# Substitutions in a minibinder against a PapB/FocB family regulator

A phenylalanine one residue from the end of the target chain was the most distinctive feature of the site, with side chains from two binder helices gathered around it. The target was a PapB/FocB family fimbrial expression transcriptional regulator from Escherichia coli, and the design was an 82-residue minibinder. All structures and changes in binding described here were computed, and none was measured.

Target sequence: MAHEQFEALIEISSIHSHKVIPALYDHLVKGISRKEVCQQHGVNAGYLSICIKRLAQVERIVSSLVRFY

Starting binder sequence: MSSKEKVFMFLRKLSGAARKIEAEARRGISRREKREYLELLRAMLSEAEFMEENAEDEETRERVRAFMREGRRALRAVQRAN

This is the structural model for those sequences.
Amino acid sequence: MAHEQFEALIEISSIHSHKVIPALYDHLVKGISRKEVCQQHGVNAGYLSICIKRLAQVERIVSSLVRFY
Amino acid sequence: MSSKEKVFMFLRKLSGAARKIEAEARRGISRREKREYLELLRAMLSEAEFMEENAEDEETRERVRAFMREGRRALRAVQRAN
Repeated sequence: MAHEQFEALIEISSIHSHKVIPALYDHLVKGISRKEVCQQHGVNAGYLSICIKRLAQVERIVSSLVRFY
Repeated sequence: MSSKEKVFMFLRKLSGAARKIEAEARRGISRREKREYLELLRAMLSEAEFMEENAEDEETRERVRAFMREGRRALRAVQRAN
């Protein structure tokens, strides 16, 4: 995922945790494993997994909206 | 543009899509379109529920609820179509 896409998706995601956002960036943009980012950032693995799914859903919704505009 | 303004623009786009989907459903849609619109509306409403739970101020929460009303109305129209 590109840096600019990550920033755009986070801004509309309602994910507000200052701890999980850097972990999501390291995982989704830098490609660091989920296990490593949870360890490095002190983030619960279950919560990280939920946030990853939410960002993927937001991206799919944004993609699907294109046809209406 | 601020993050709050970006969230409101996203919600405006969701509301516009819901209204267009509702109008299409009332005029008639194919079985494929019905399946696709059900999937999309359910995804939009699921995300809106998360946004409502996590809204940082009451204005944002009320705007999310406004979309949810439109999204649910569109969902009902699609469910009844075909």

Target Phe68 lay against binder Ala17, Lys20, Ile21 and Leu40. Binder Phe10, Leu14 and Met44 covered a hydrophobic patch formed by target Ile12, Ile61 and Leu65, while binder Glu47 met the polar target residues Arg54 and Gln57. Each trial modified the current lead, initially this starting design, and was compared with it.

## 1. Glu47→Arg + Glu56→Asp

Glu47→Arg + Glu56→Asp was predicted to impair binding. On helix 2, Glu47 had formed a salt bridge with target Arg54 and a hydrogen bond with Gln57. Arginine bonded instead to the backbone of target Ile12 and Ser13, while the shorter loop residue Asp56 nearly lost target His16. Giving up the charge pair was a plausible cost, but neither substitution was tested alone.

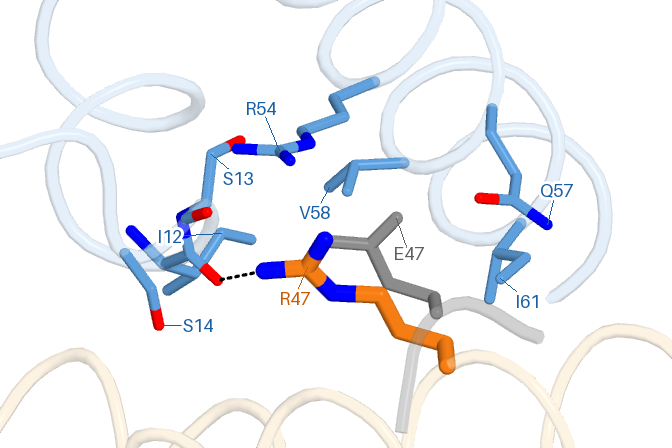
Glu47→Arg, with the old side chain in gray, the new one in orange, and target residues including Ile12, Ser13, Arg54 and Gln57 in blue. These views use one predicted model apiece and draw its polar contacts as dashes; some don't hold up in repeat predictions, and the text doesn't count them.

## 2. Ala17→Pro + Met51→Trp

The modelled interaction became much weaker with Ala17→Pro + Met51→Trp. Proline extended alanine's contact with target Phe68 to Leu65 and Tyr69, and Trp51 bonded to the backbone of target Ile12, which methionine had only grazed. However, binder Lys20 lost its hydrogen bond to the Phe68 backbone. Proline lacks a backbone amide hydrogen and may have distorted helix 1, though the bulky tryptophan could also have contributed.

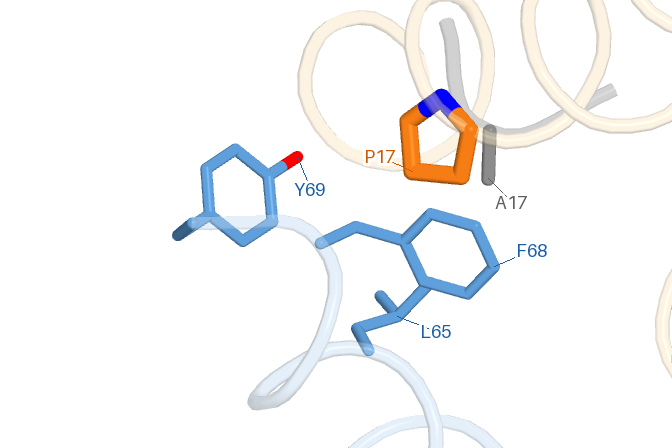
Ala17→Pro beside target Leu65, Phe68 and Tyr69.

## 3. Tyr37→Phe

Tyr37→Phe left predicted binding about the same. Removing the hydroxyl from this helix 2 residue removed a hydrogen bond to target Arg67, but the ring still rested on Arg67 and now met Phe68 too. The bond appeared to be dispensable or offset by the new packing. The current lead kept tyrosine.

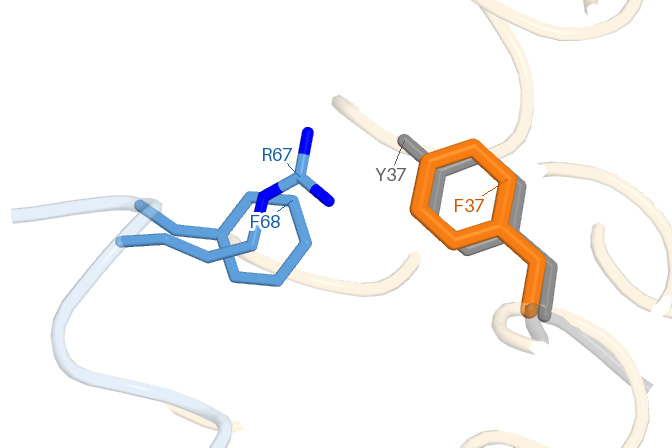
Tyr37→Phe with target Arg67 and Phe68.

## 4. Ser3→Ala + Ile21→Phe

Ser3→Ala + Ile21→Phe weakened the modelled interaction. Position 3 stayed at the fringe of target Glu11, and Phe21 contacted target Phe68 as isoleucine had. Elsewhere on helix 1, Phe10 and Leu14 lost target Leu65, and Lys13 lost its backbone hydrogen bond to target Tyr69. The larger ring may have nudged the helix away.

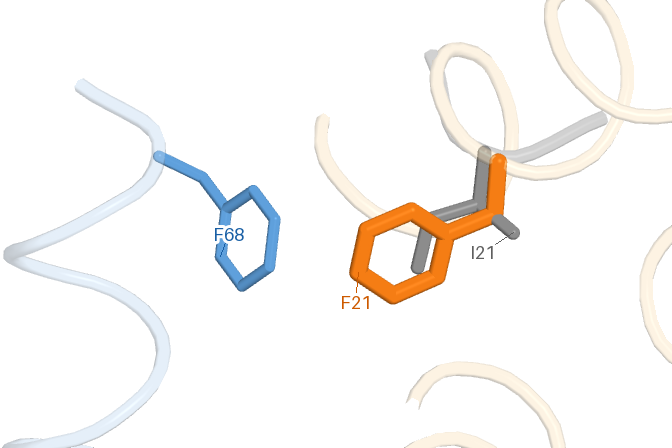
Ile21→Phe next to target Phe68.

## 5. Phe10→Met

Predicted binding was impaired by Phe10→Met. The helix 1 phenylalanine had touched target Ile12, Ile61 and Leu65, whereas methionine traded Ile61 for Val62. This single substitution suggested that a broad, rigid ring filled the hydrophobic patch better than a flexible chain.

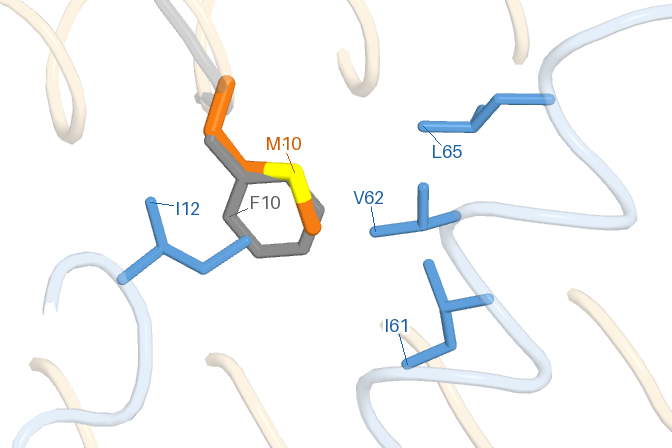
Phe10→Met among target Ile12, Ile61, Val62 and Leu65.

## 6. Ala17→Phe + Lys20→Leu

Ala17→Phe + Lys20→Leu was predicted to impair binding severely. Both original residues had lain against target Phe68, with lysine also bonding to its backbone. The variant could not be placed reliably on the target, so its contacts were unknown. Crowding at position 17 and leucine's inability to form a side-chain hydrogen bond were both possible causes.

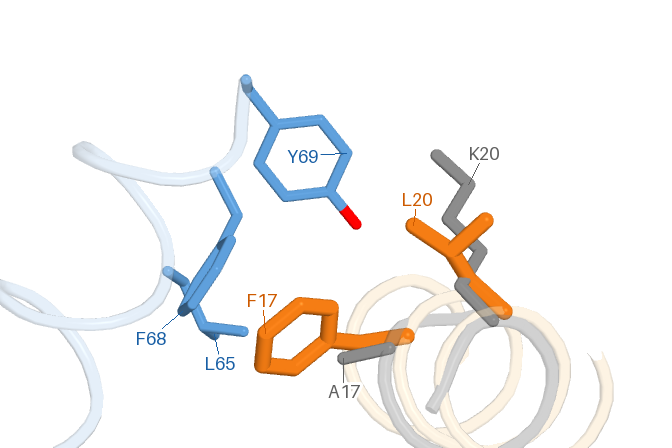
Ala17→Phe + Lys20→Leu with target Leu65, Phe68 and Tyr69.

## 7. Glu56→His

With Glu56→His, the modelled interaction was essentially unchanged. Histidine leaned on target His16 just as glutamate had, suggesting that this loop contact did not need a negative charge. The substitution was not retained.

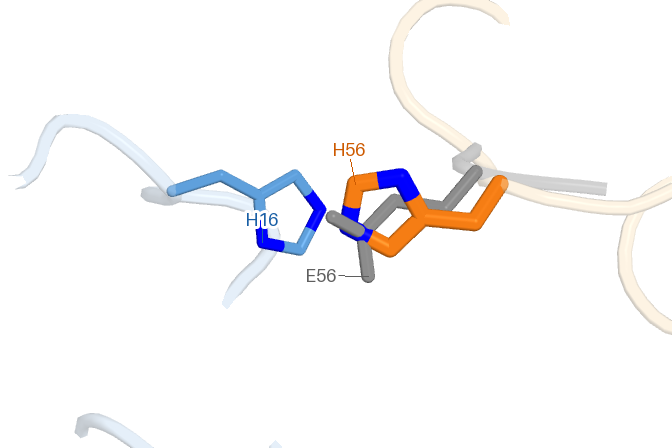
Glu56→His beside target His16.

## 8. Lys13→Asn + Ala17→Leu

Lys13→Asn + Ala17→Leu made the modelled interaction far weaker. Both new residues reached target Leu65 and had backbone hydrogen bonds with Tyr69, but position 13 no longer packed against Tyr69. Binder Ile21 lost target Phe68, and binder Lys20 and Tyr37 lost their hydrogen bonds to the target. Leucine may have wedged apart surfaces that alanine had allowed to meet, although its effect was not isolated.

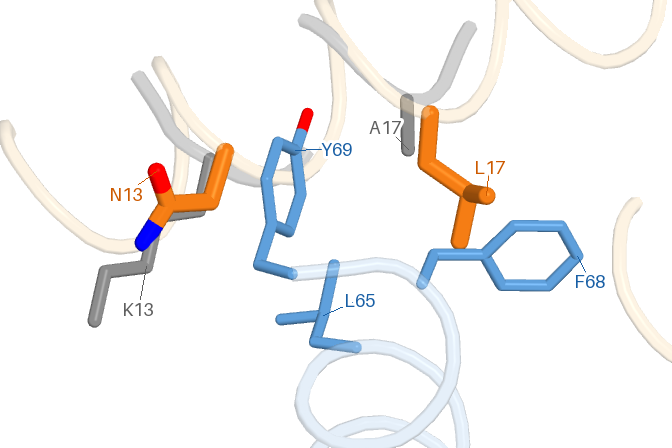
Lys13→Asn + Ala17→Leu near target Leu65, Phe68 and Tyr69.

## 9. Glu24→Ala + Ala43→Leu

Predicted binding hardly moved with Glu24→Ala + Ala43→Leu, and neither was kept. Position 24 gave up marginal contacts with target Arg67 and Phe68. On helix 2, Leu43 added target Arg60 to alanine's contacts with Gln57 and Ile61. Binder Glu36 gained a salt bridge to target Arg67 while binder Tyr37 and Glu47 lost hydrogen bonds, so gains and losses may have cancelled.

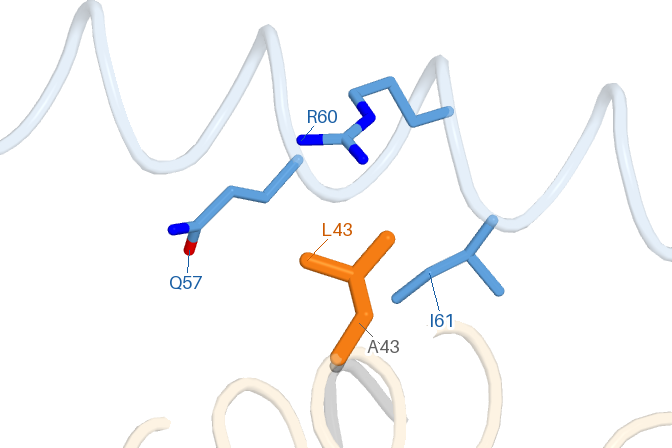
Ala43→Leu against target Gln57, Arg60 and Ile61.

## 10. Ser46→Asp

Ser46→Asp was predicted to improve binding. The helix 2 serine had scarcely reached target Arg54 and Gln57, whereas aspartate formed a salt bridge with the first and a hydrogen bond with the second. Its carboxylate apparently supplied the reach and charge suited to these hydrogen-bond donors. This variant became the current lead.

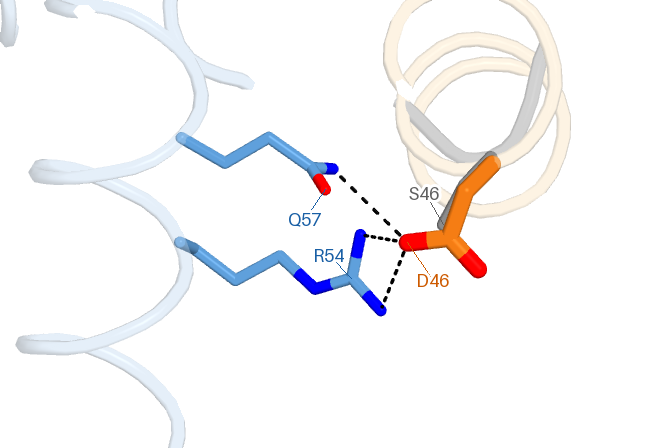
Ser46→Asp with target Arg54 and Gln57.

## 11. Phe50→Val + Met51→Phe

The modelled interaction grew weaker with Phe50→Val + Met51→Phe. Late in helix 2, valine kept the contact with target Arg54 but lost Ser14. Phe51 settled against target Ile12, Ser13 and Ser14, a stretch that methionine had only brushed. The added ring may not have made up for the one removed, though the two effects could not be separated.

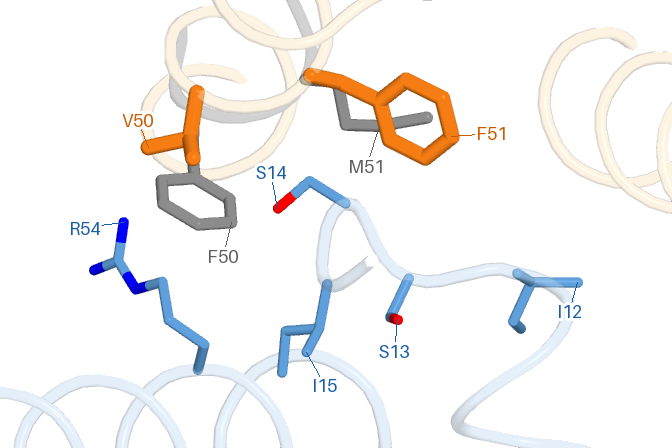
Phe50→Val + Met51→Phe alongside target Ile12, Ser13, Ser14, Ile15 and Arg54.

## 12. Ser3→Lys + Asp46→Gln

Ser3→Lys + Asp46→Gln impaired predicted binding. Lysine reached further than serine, resting on target Glu11 and bonding to His16. The neutral Gln46, however, lost both the salt bridge to target Arg54 and the hydrogen bond to Gln57, and binder Glu47 also lost its bond to Gln57. Together with trial 10, this pointed to the value of aspartate at position 46.

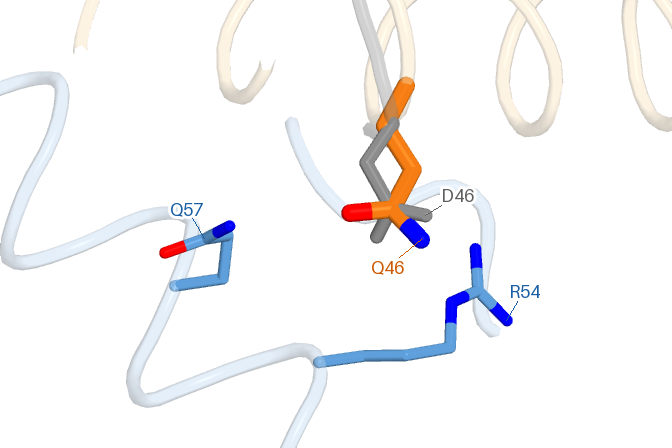
Asp46→Gln with target Arg54 and Gln57.

## 13. Ala17→Glu + Glu24→Arg

After Ala17→Glu + Glu24→Arg, the modelled interaction was much weaker. Glu17 exchanged alanine's contact with target Phe68 for Leu65 and a hydrogen bond to Tyr69, while the already peripheral position 24 found no stable partner. Binder Phe10 and Leu14 both lost target Leu65. A larger, charged side chain at position 17 probably fitted this tight, nonpolar spot poorly.

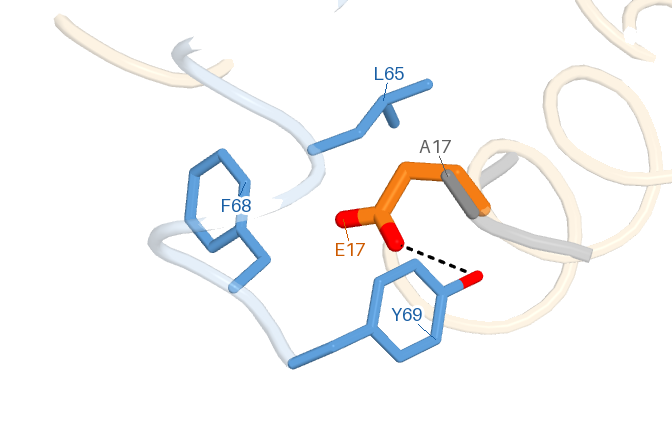
Ala17→Glu beside target Leu65, Phe68 and Tyr69.

## 14. Glu56→Tyr

Glu56→Tyr made no appreciable difference to predicted binding and was not carried forward. Tyrosine preserved the packing against target His16 and added a hydrogen bond to it. Such a bond between loops may have been worth little in competition with water.

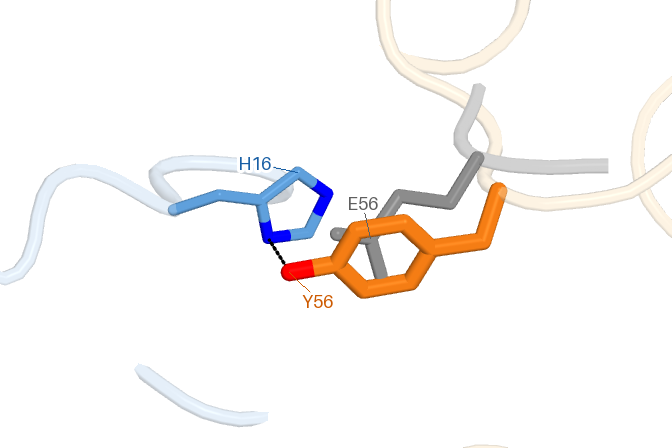
Glu56→Tyr next to target His16.

## 15. Lys13→Met + Met44→Asp

Lys13→Met + Met44→Asp greatly weakened the modelled interaction, and the binder sat differently on the target. Met13 had no lasting contact where lysine had held target Tyr69. On helix 2, Asp44 paired with target Lys53 in place of methionine's packing against Ile61. A charge facing the hydrophobic patch plausibly disfavored the original arrangement, although it was not tested alone.

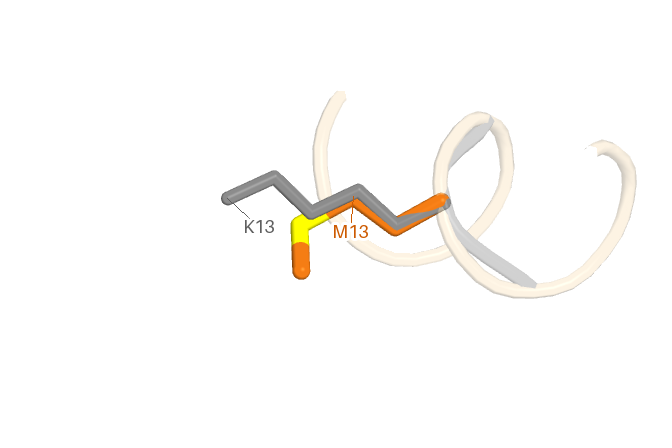
Lys13→Met, with the old binder superimposed on the new pose and no target residue near enough to draw.

## 16. Lys13→Ala

The modelled interaction held steady with Lys13→Ala. Alanine retained both the backbone hydrogen bond and the packing with target Tyr69, so the long, charged side chain seemed unnecessary. This made the partner substitutions likelier causes of the losses in trials 8 and 15, without clearing asparagine or methionine at position 13. Lysine stayed in the current lead.

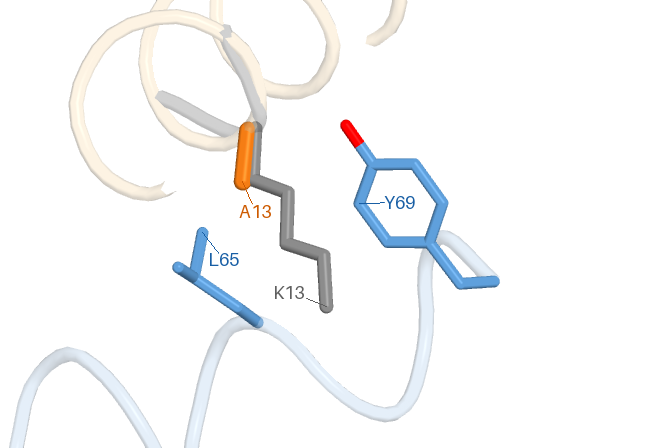
Lys13→Ala near target Leu65 and Tyr69.

## 17. Val7→Phe + Glu47→Gln

Val7→Phe + Glu47→Gln strengthened the modelled interaction. On helix 1, Phe7 lay against target Ile12, which valine had hardly reached. Gln47 replaced the salt bridge to target Arg54 with a hydrogen bond, kept the contacts with Gln57, Val58 and Ile61, and gained a bond to the Ser13 backbone. An amide both donates and accepts hydrogen bonds, which may have suited this spot once binder Asp46 balanced the arginine's charge. Neither substitution could be credited alone, and both entered the current lead.

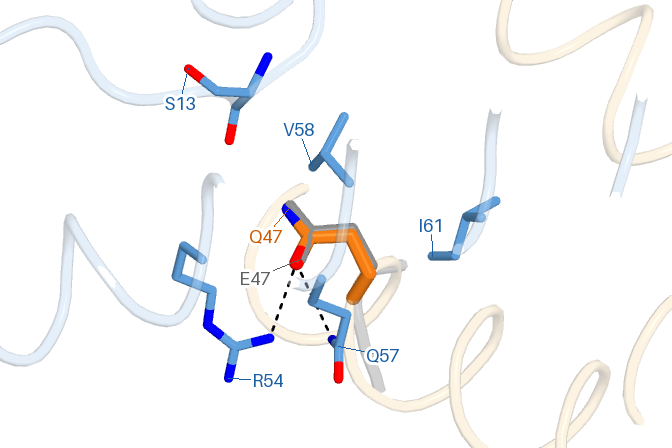
Glu47→Gln among target Ser13, Arg54, Gln57, Val58 and Ile61.

## 18. Ala43→Leu + Glu56→Leu

Ala43→Leu + Glu56→Leu left predicted binding much as it was, and the pair was not adopted. Leu43 spread from target Ile61 to Gln57 and Arg60, and Leu56 kept glutamate's contact with target His16. Binder Glu39 gained a salt bridge to target Arg60, perhaps offset by the loss of the bond between binder Gln47 and target Gln57.

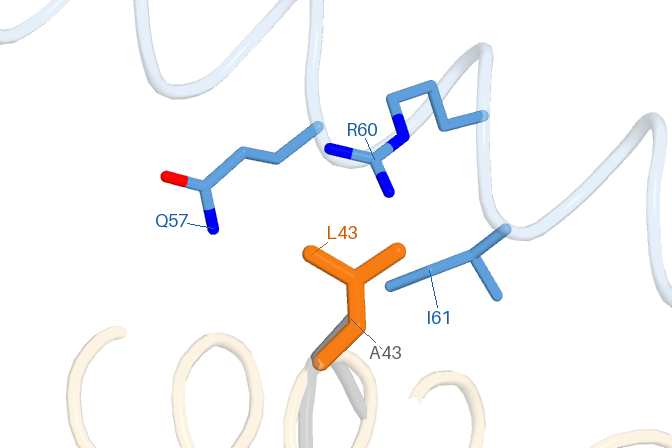
Ala43→Leu with target Gln57, Arg60 and Ile61.

## The final design and what the predictions favored

The best design came from trial 17 and carried Val7→Phe + Ser46→Asp + Glu47→Gln. It was predicted to bind far better than the starting design, and its interface was modelled with confidence.

Final binder sequence: MSSKEKFFMFLRKLSGAARKIEAEARRGISRREKREYLELLRAMLDQAEFMEENAEDEETRERVRAFMREGRRALRAVQRAN

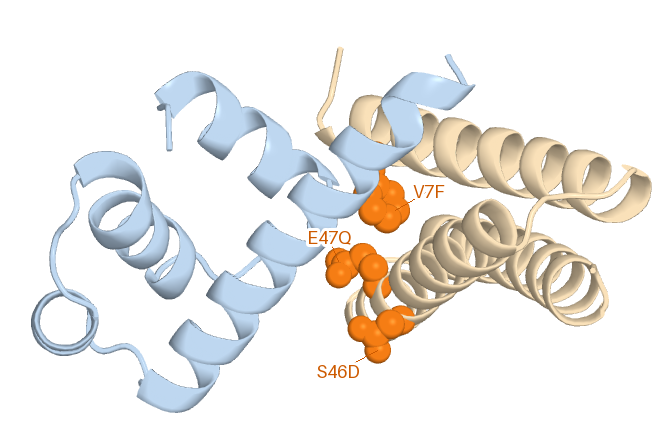
The final complex, with the target in pale blue, the binder in pale orange and the side chains that differ from the start as orange spheres.

The predictions favored a nonpolar binder face over target Ile12, Ile61, Leu65 and Phe68. Binder Phe10, preferred to methionine, shared this face with Phe7, Leu14, Ile21, Leu40 and Met44, and a small Ala17 sat close to the target's ring. At the polar end, they favored Asp46 opposite target Arg54 and Gln57, with a hydrogen-bonding Gln47 beside it, the latter tested only together with Phe7. Keeping the aromatic Phe50 near target Ser14 also appeared useful. Binder positions 37, 43 and 56 tolerated the replacements tried, and position 13 tolerated alanine, all without predicted gain.

The changes to avoid were inferred mostly from paired substitutions: a bulky ring at position 21, a negative charge at 44, loss of the carboxylate at 46 and arginine at 47. The most consistent warning concerned Ala17, where every variant carrying a larger residue was predicted to bind far more weakly.